# Substitutions in an antibody Fv modelled against a Lactobacillus UPF0342 protein

The starting design is an antibody Fv that lies across the helices of FC23_GL000024, a UPF0342 protein from Lactobacillus. All structures and effects on binding are a prediction model's presumably reasonable estimates, not measurements.

Target: MINIYDTANQLASDFQETDQFKKLAEAINQVKANETSLKLYQEMESFQKTIMAKTQAGQDLDENEKAKYQELNKKIGEDENVQAVIKAEQGLYVLLDDVQKTIAKPITDLYKEISIG

Starting design: VH: EVQLLESGGGLVQPGGSLRLSCAASGFDFDLYIMSWVRQAPGKGLEWVSSISLDGGSTYYADSVKGRFTISRDNSKNTLYLQMNSLRAEDTAVYYCARFNLGYLGLPGPEDVWGQGTTVTVSS VL: QAVLTQPASLSASPGASASLTCTLRSGSSDEVYPIYWYQQKPGSPPQYLLRYLSDYDKQQGSGVPSRFSGSKDASANAGILLISGLQSEDEADYYCMIVDNNHIVFGGGTKLTVL

Here is the predicted structure of the unmutated complex.
Amino acid sequence: MINIYDTANQLASDFQETDQFKKLAEAINQVKANETSLKLYQEMESFQKTIMAKTQAGQDLDENEKAKYQELNKKIGEDENVQAVIKAEQGLYVLLDDVQKTIAKPITDLYKEISIG
Amino acid sequence: EVQLLESGGGLVQPGGSLRLSCAASGFDFDLYIMSWVRQAPGKGLEWVSSISLDGGSTYYADSVKGRFTISRDNSKNTLYLQMNSLRAEDTAVYYCARFNLGYLGLPGPEDVWGQGTTVTVSS
Amino acid sequence: QAVLTQPASLSASPGASASLTCTLRSGSSDEVYPIYWYQQKPGSPPQYLLRYLSDYDKQQGSGVPSRFSGSKDASANAGILLISGLQSEDEADYYCMIVDNNHIVFGGGTKLTVL
């Protein structure tokens, strides 16, 4: 009997051994080791939640939020540690996308038999 | 309505100078990195220069570094390109462009281009 | 520094699909870049079509028909602009673009002819 959850757990374990995961882990460690970078990352994360909430509500940023956006953008542009996390995150999501497509391909192939194109 | 409108192009002799302007409207200009991109006749797009939100950081293609200076006036919603020591190979249509290159990103990154202004460098 | 290479031209029939490639060579093998795609018709400025990094991180430009889509060929380190159901108005120049260390890099462009 095949246990798909054992395979999924092995995939999660193997995922942690990838270069993409290790680069993200190292970038996070460098942020953690620098109090200025850690605070900046947390401010960025908090503000991204604000942007998401405003977008879902169809609202524009107010003047305080615009000033905060400028301040954060400038600080992030000067912080190599936070930038490294952003870049490593992008690489990780490309890997996740590749894995998801591999897993989904058999399902996609089944539907091609009845798809209009 | 988001608009970018370039001006200041013209005919100039080699070694001369021109200053391009780009008037922005319909968006929060000071939230975006702004750029100049050029296109020589019959050729592809070539990035020229970019400037950070507050003007504190500037970036240039190697082909123009030392001769061109990008600047912005956020109180006037205007982007500038000072072009000095012009050469024949600088002949192109110059576009002002807004790219969403910030680290925080805003929803719906509508990259926007102006109509362009023509610079001709000829004896 | 990163370099984007596009074929100079491509021809396809009306109603067919066109697959425009944008091959990336960078100084680091583990750098990833969102690839931006632009359409330019004669006498007009470029127009933004879409951006693609992954299915988790992509964006269609406002008003751009769904028959334009982005994807990638990871084995070729290439971005792909797919245009399905080709129409005569799709005849244009197409550019890919990335941002590399605050520098913008364009591909050389592909002229798409619809015959």

Numbering is sequential along each chain. Binder residues are marked heavy or light, and unmarked residues belong to the target.

From CDR-H3, heavy L104 rests among M44, F47, Y69, L72 and I76, while heavy Y103 lies against I76, G77 and Q83. Heavy L31 and heavy L53 cover Y69 and Q70, flanked by salt bridges from heavy D28 to K66 and heavy D54 to K74. The light chain follows the helix from Q90 to K101, mainly through CDR-L2, with framework residue light K72 pairing with D97 and D98.

## Light S54N

Once light S54N is introduced, the binder is predicted to hold the target far more loosely. The serine sits against V94 and D97, whereas the asparagine design cannot be placed reliably. A larger side chain may crowd this close approach to the helix, though there are no new contacts to confirm it. The starting design is retained.

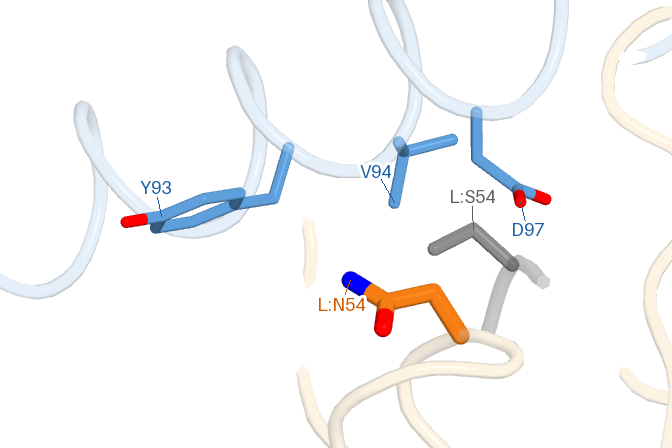
Light S54N beside Y93, V94 and D97, with the old side chain gray, the new one orange and target residues blue. Dashes in these pictures mark polar contacts in a single prediction; the text counts only contacts that most of the models share.

## Light S54G

With light S54G in place, predicted binding falls far below that of the starting design, so serine stays. Again no dependable pose emerges. Glycine removes the side chain that meets V94 and D97 and tends to loosen a loop. Since enlargement and removal both hurt, the site appears to suit something of serine's size.

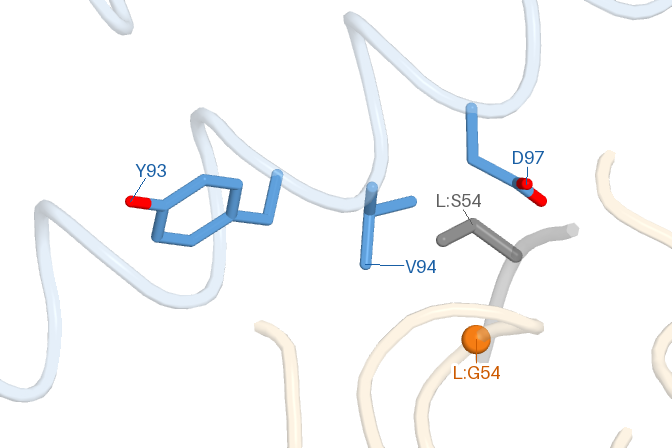
Light S54G with target residues Y93, V94 and D97.

## Heavy L104I

For heavy L104I, computed binding improves, making this the best design so far. Isoleucine keeps leucine's contacts with M44, F47, Y69, L72 and I76, and its backbone gains a hydrogen bond to Y69. The residues are equal in size, so the advantage probably comes from shape: branching nearer the backbone may seat the loop better on this hydrophobic patch.

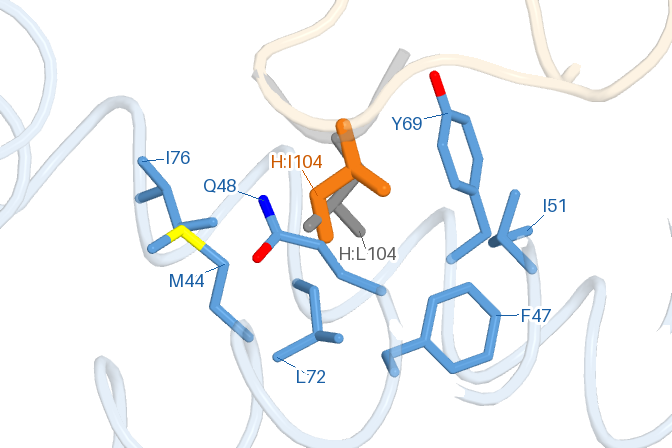
Heavy L104I among target residues including M44, F47, Y69, L72 and I76.

## Heavy Y103S

Once heavy Y103S is made, modelled binding is looser than in the best design so far. Tyrosine lies along I76, G77 and Q83, with a backbone hydrogen bond to N73; serine makes no lasting contact. The backbone of heavy G105 gains a bond to Q48, but heavy D30 loses one to Q70, and heavy L53 leaves Y69 and Q70. The ring, which is kept, thus seems to help position the wider heavy-chain interface.

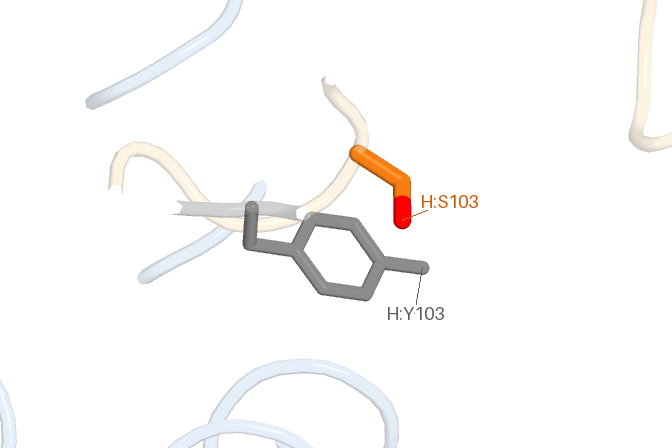
Heavy Y103S, with the old binder laid onto the new pose and no target residue near enough to draw.

## Light L53F

With light L53F, the binder is predicted to underperform the best design so far by a wide margin. Leucine fits against Q90 and V94, but the phenylalanine design yields no trustworthy arrangement and is dropped. The rigid ring may be too bulky for this helical surface, an inference that cannot be checked without a pose.

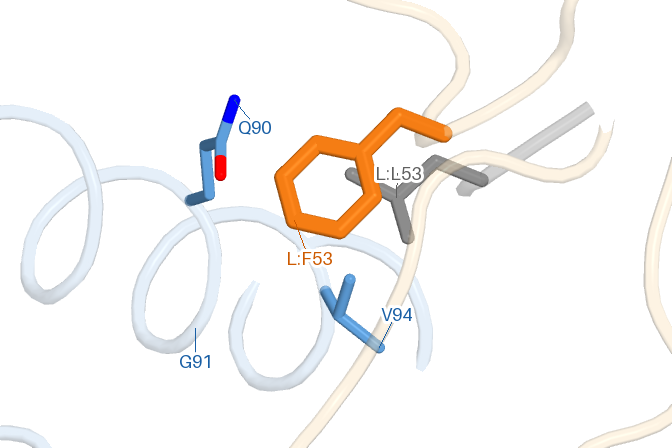
Light L53F with target residues Q90, G91 and V94.

## Light L53V

For light L53V, expected binding deteriorates relative to the best design so far. Valine still touches Q90 but no longer reaches V94. New contacts from heavy L53 to N73 and light P34 to Q90 do not compensate. Leucine is retained, apparently being long enough to span Q90 and V94 without the bulk of a ring.

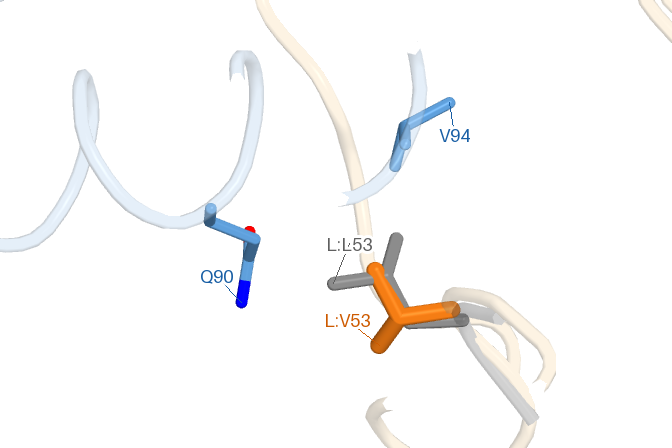
Light L53V with target residues Q90 and V94.

## Heavy P109K and heavy E110D

Once heavy P109K and heavy E110D are introduced together, the binder is predicted to bind more tightly, and both are carried forward. Neither CDR-H3 position contacts the target steadily before or after, so the contacts do not explain the gain. Altered loop flexibility or charge could contribute, but neither substitution can be credited separately.

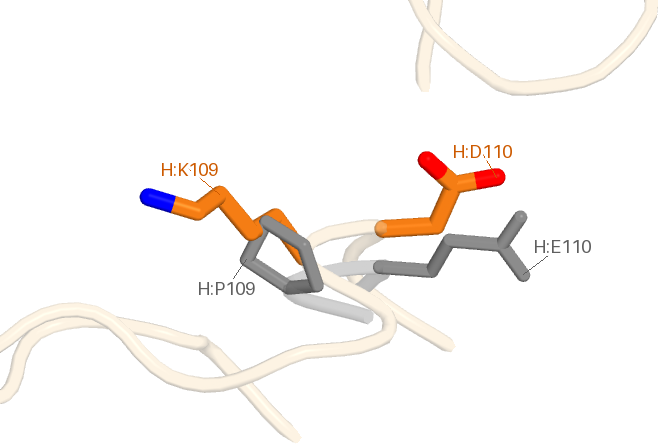
Heavy P109K and heavy E110D, with no target residue close enough to show.

## Heavy L31Y

With heavy L31Y in place, computed binding trails the best design so far. Tyrosine preserves leucine's contacts with K66, Y69 and Q70 and adds a hydrogen bond to the K66 backbone, but heavy L53 loses its hold on Y69. The ring may disturb neighbouring packing by more than the new bond repays, and leucine stays.

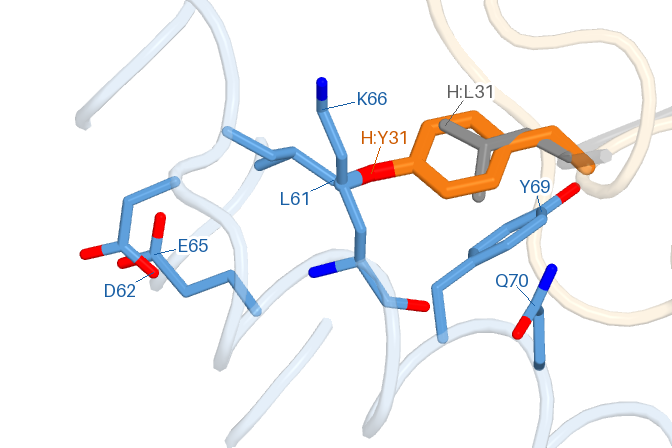
Heavy L31Y near target residues including K66, Y69 and Q70.

## Heavy D54Q and heavy I104W

For heavy D54Q combined with heavy I104W, predicted binding weakens, and neither is kept. Glutamine exchanges the K74 salt bridge for a glancing contact with Q70. Tryptophan still meets M44, Y69, L72 and I76 and reaches I51, but its backbone bond to Y69 disappears, as does that from heavy Y103 to N73. Lost charge pairing, a displaced loop, or both could be responsible.

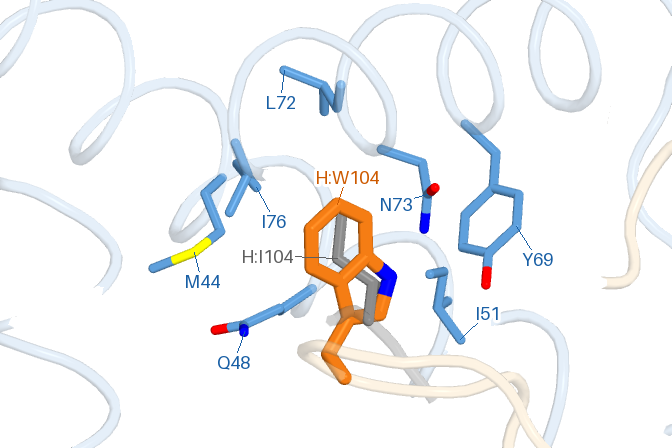
Heavy I104W among target residues including M44, I51, Y69, N73 and I76.

## Heavy Y32F

Once heavy Y32F is added, the modelled binder holds the target more tightly and becomes the best design so far. The substitution removes a hydroxyl from CDR-H1, where neither ring makes sustained target contact. Elsewhere, heavy P107 gains contact with T55, and light D55 stops resting on D97. The benefit is presumably indirect, and these shifts do not establish its cause.

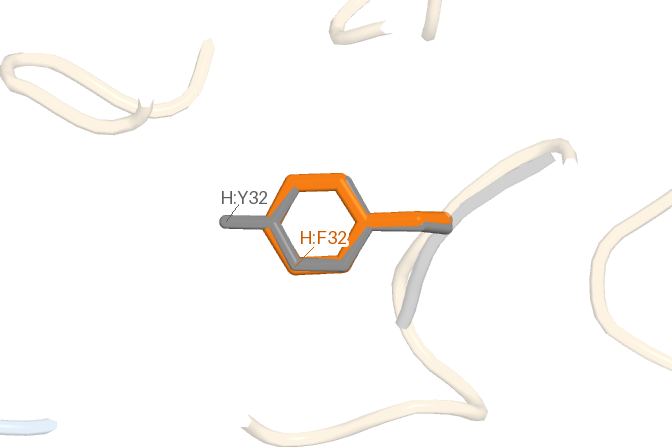
Heavy Y32F, with no target residue within drawing distance.

## Heavy I104Y

With heavy I104Y, the binder is expected to underperform the best design so far. Tyrosine touches all of isoleucine's partners, plus Q48 and I51, yet lacks the backbone hydrogen bond to Y69. A large ring with a polar tip may keep the loop from settling into the hydrophobic patch despite its wider reach. Isoleucine remains.

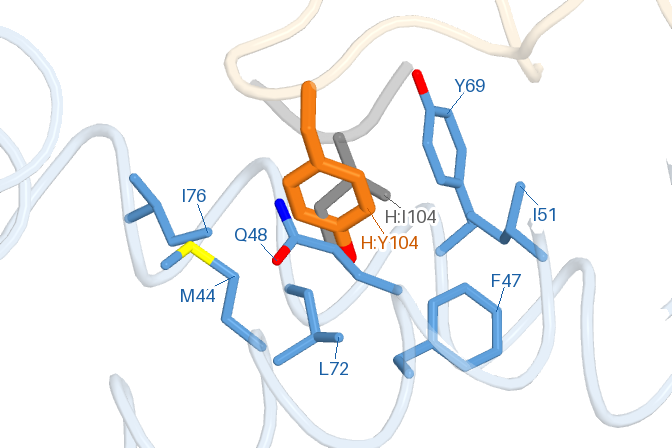
Heavy I104Y with target residues M44, F47, Q48, I51, Y69, L72 and I76.

## Heavy I104L and light Y56L

For heavy I104L paired with light Y56L, computed binding deteriorates, and the pair is set aside. Heavy L104 keeps the Y69 backbone bond and gains Q48, but loses F47 and I76. Light L56 retains D97 while giving up Y93 and L96, and light D55 moves against K101. Leucine has already proved less favorable at heavy position 104, so any separate cost of losing the light-chain ring is uncertain.

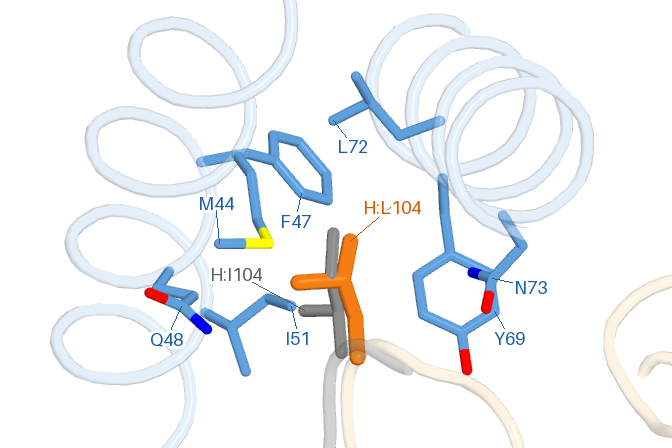
Heavy I104L among target residues including M44, F47, Q48, Y69 and L72.

## Heavy G105I

Once heavy G105I is made, the binder is predicted to bind about as before. Glycine only grazes I51, whereas isoleucine lies against M52 and forms a backbone hydrogen bond to Q48. Heavy I104, heavy L106 and heavy P107 also gain contacts with Q48, I51 and M52, respectively. The contacts do not explain why these additions bring no net benefit, and glycine is kept.

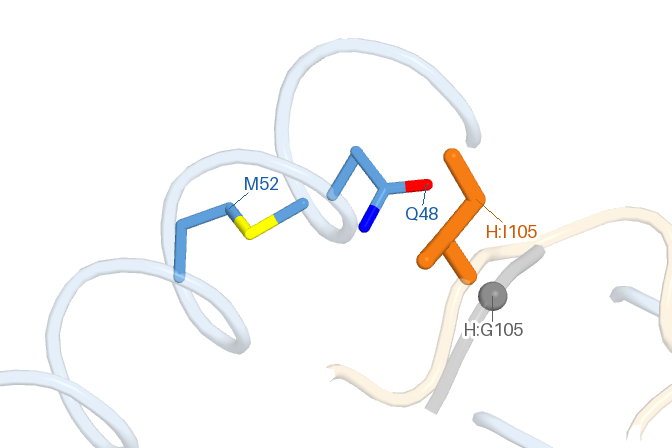
Heavy G105I with target residues Q48 and M52.

## Light S54N revisited

With light S54N placed in the best design so far, predicted binding is far weaker, and serine is retained. This time a pose is available: asparagine touches D97 but loses V94, and light Y56 comes away from Y93 and L96, although light K72 gains V94. This supports the inference that a larger residue here unseats CDR-L2.

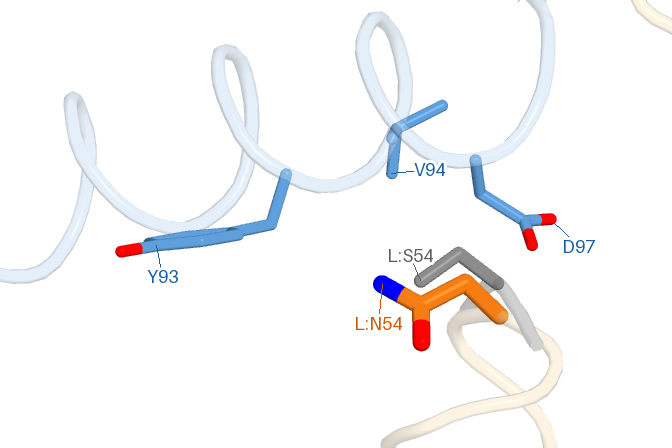
Light S54N alongside target residues Y93, V94 and D97.

## Heavy L31H

For heavy L31H, modelled binding deteriorates sharply, so leucine remains. Histidine keeps K66 and Y69 and bonds to the K66 backbone, but loses Q70. Heavy D30 also loses a hydrogen bond to Q70 and heavy L53 leaves Y69, while heavy I104 gains a backbone bond to N73. Like tyrosine, this polar ring seems to disrupt the packing that leucine supports.

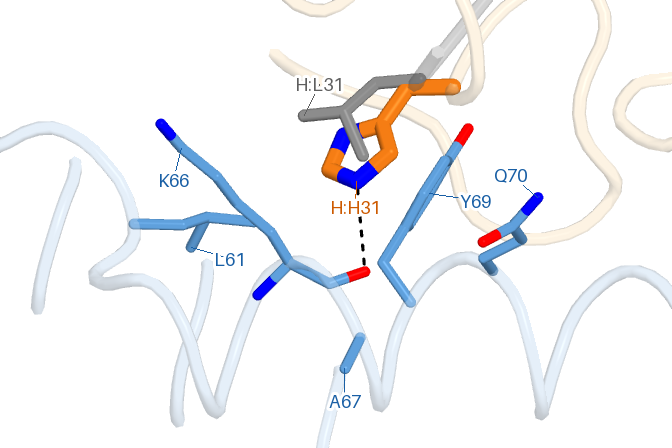
Heavy L31H near target residues including K66, Y69 and Q70.

## Heavy G102Y

With heavy G102Y in place, predicted binding falls short of the best design so far, and glycine stays. Glycine skims Y69 and N73; tyrosine rests on N73, while heavy I104 gains a backbone bond to N73 and light D55 regains D97. These gains do not account for the decline, which may reflect a loop conformation that favors glycine.

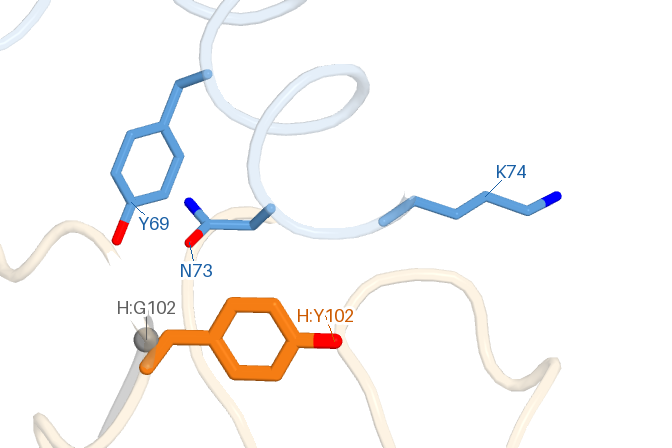
Heavy G102Y with target residues Y69, N73 and K74.

## The resulting design and the target's preferences

The best design overall carries heavy Y32F, heavy L104I, heavy P109K and heavy E110D, and is predicted to bind far better than the start. Its confidently modelled interface also engages K87, through a salt bridge from light E31 and a backbone hydrogen bond from light V32.

Final design: VH: EVQLLESGGGLVQPGGSLRLSCAASGFDFDLFIMSWVRQAPGKGLEWVSSISLDGGSTYYADSVKGRFTISRDNSKNTLYLQMNSLRAEDTAVYYCARFNLGYIGLPGKDDVWGQGTTVTVSS VL: QAVLTQPASLSASPGASASLTCTLRSGSSDEVYPIYWYQQKPGSPPQYLLRYLSDYDKQQGSGVPSRFSGSKDASANAGILLISGLQSEDEADYYCMIVDNNHIVFGGGTKLTVL

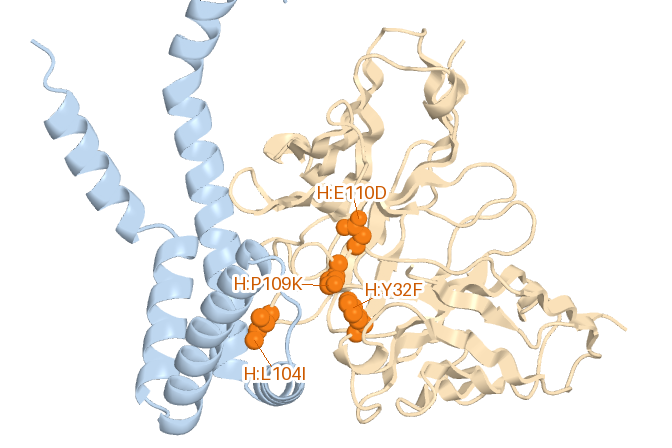
The whole final complex, with the target pale blue, the binder pale orange and side chains that differ from the start as orange spheres.

The predictions favor a binder that fits closely against two helical surfaces. Around M44, Y69 and I76, they prefer isoleucine at heavy 104, tyrosine over serine at heavy 103, glycine over tyrosine at heavy 102, and leucine at heavy 31. Along Q90 to D97, they prefer leucine at light 53 and a small serine at light 54. The ring of light Y56 and the charge of heavy D54 appear worth keeping, although each is changed only in a pair. Away from direct contact, heavy F32 and the combination of heavy K109 and heavy D110 are favored, while heavy 105 tolerates isoleucine.

The predictions disfavor rings at heavy 31, heavy 104 and light 53, a shorter side chain at light 53, and either asparagine or glycine at light 54. On this target, side chains that fit without disturbing their neighbours appear to matter more than additional contacts.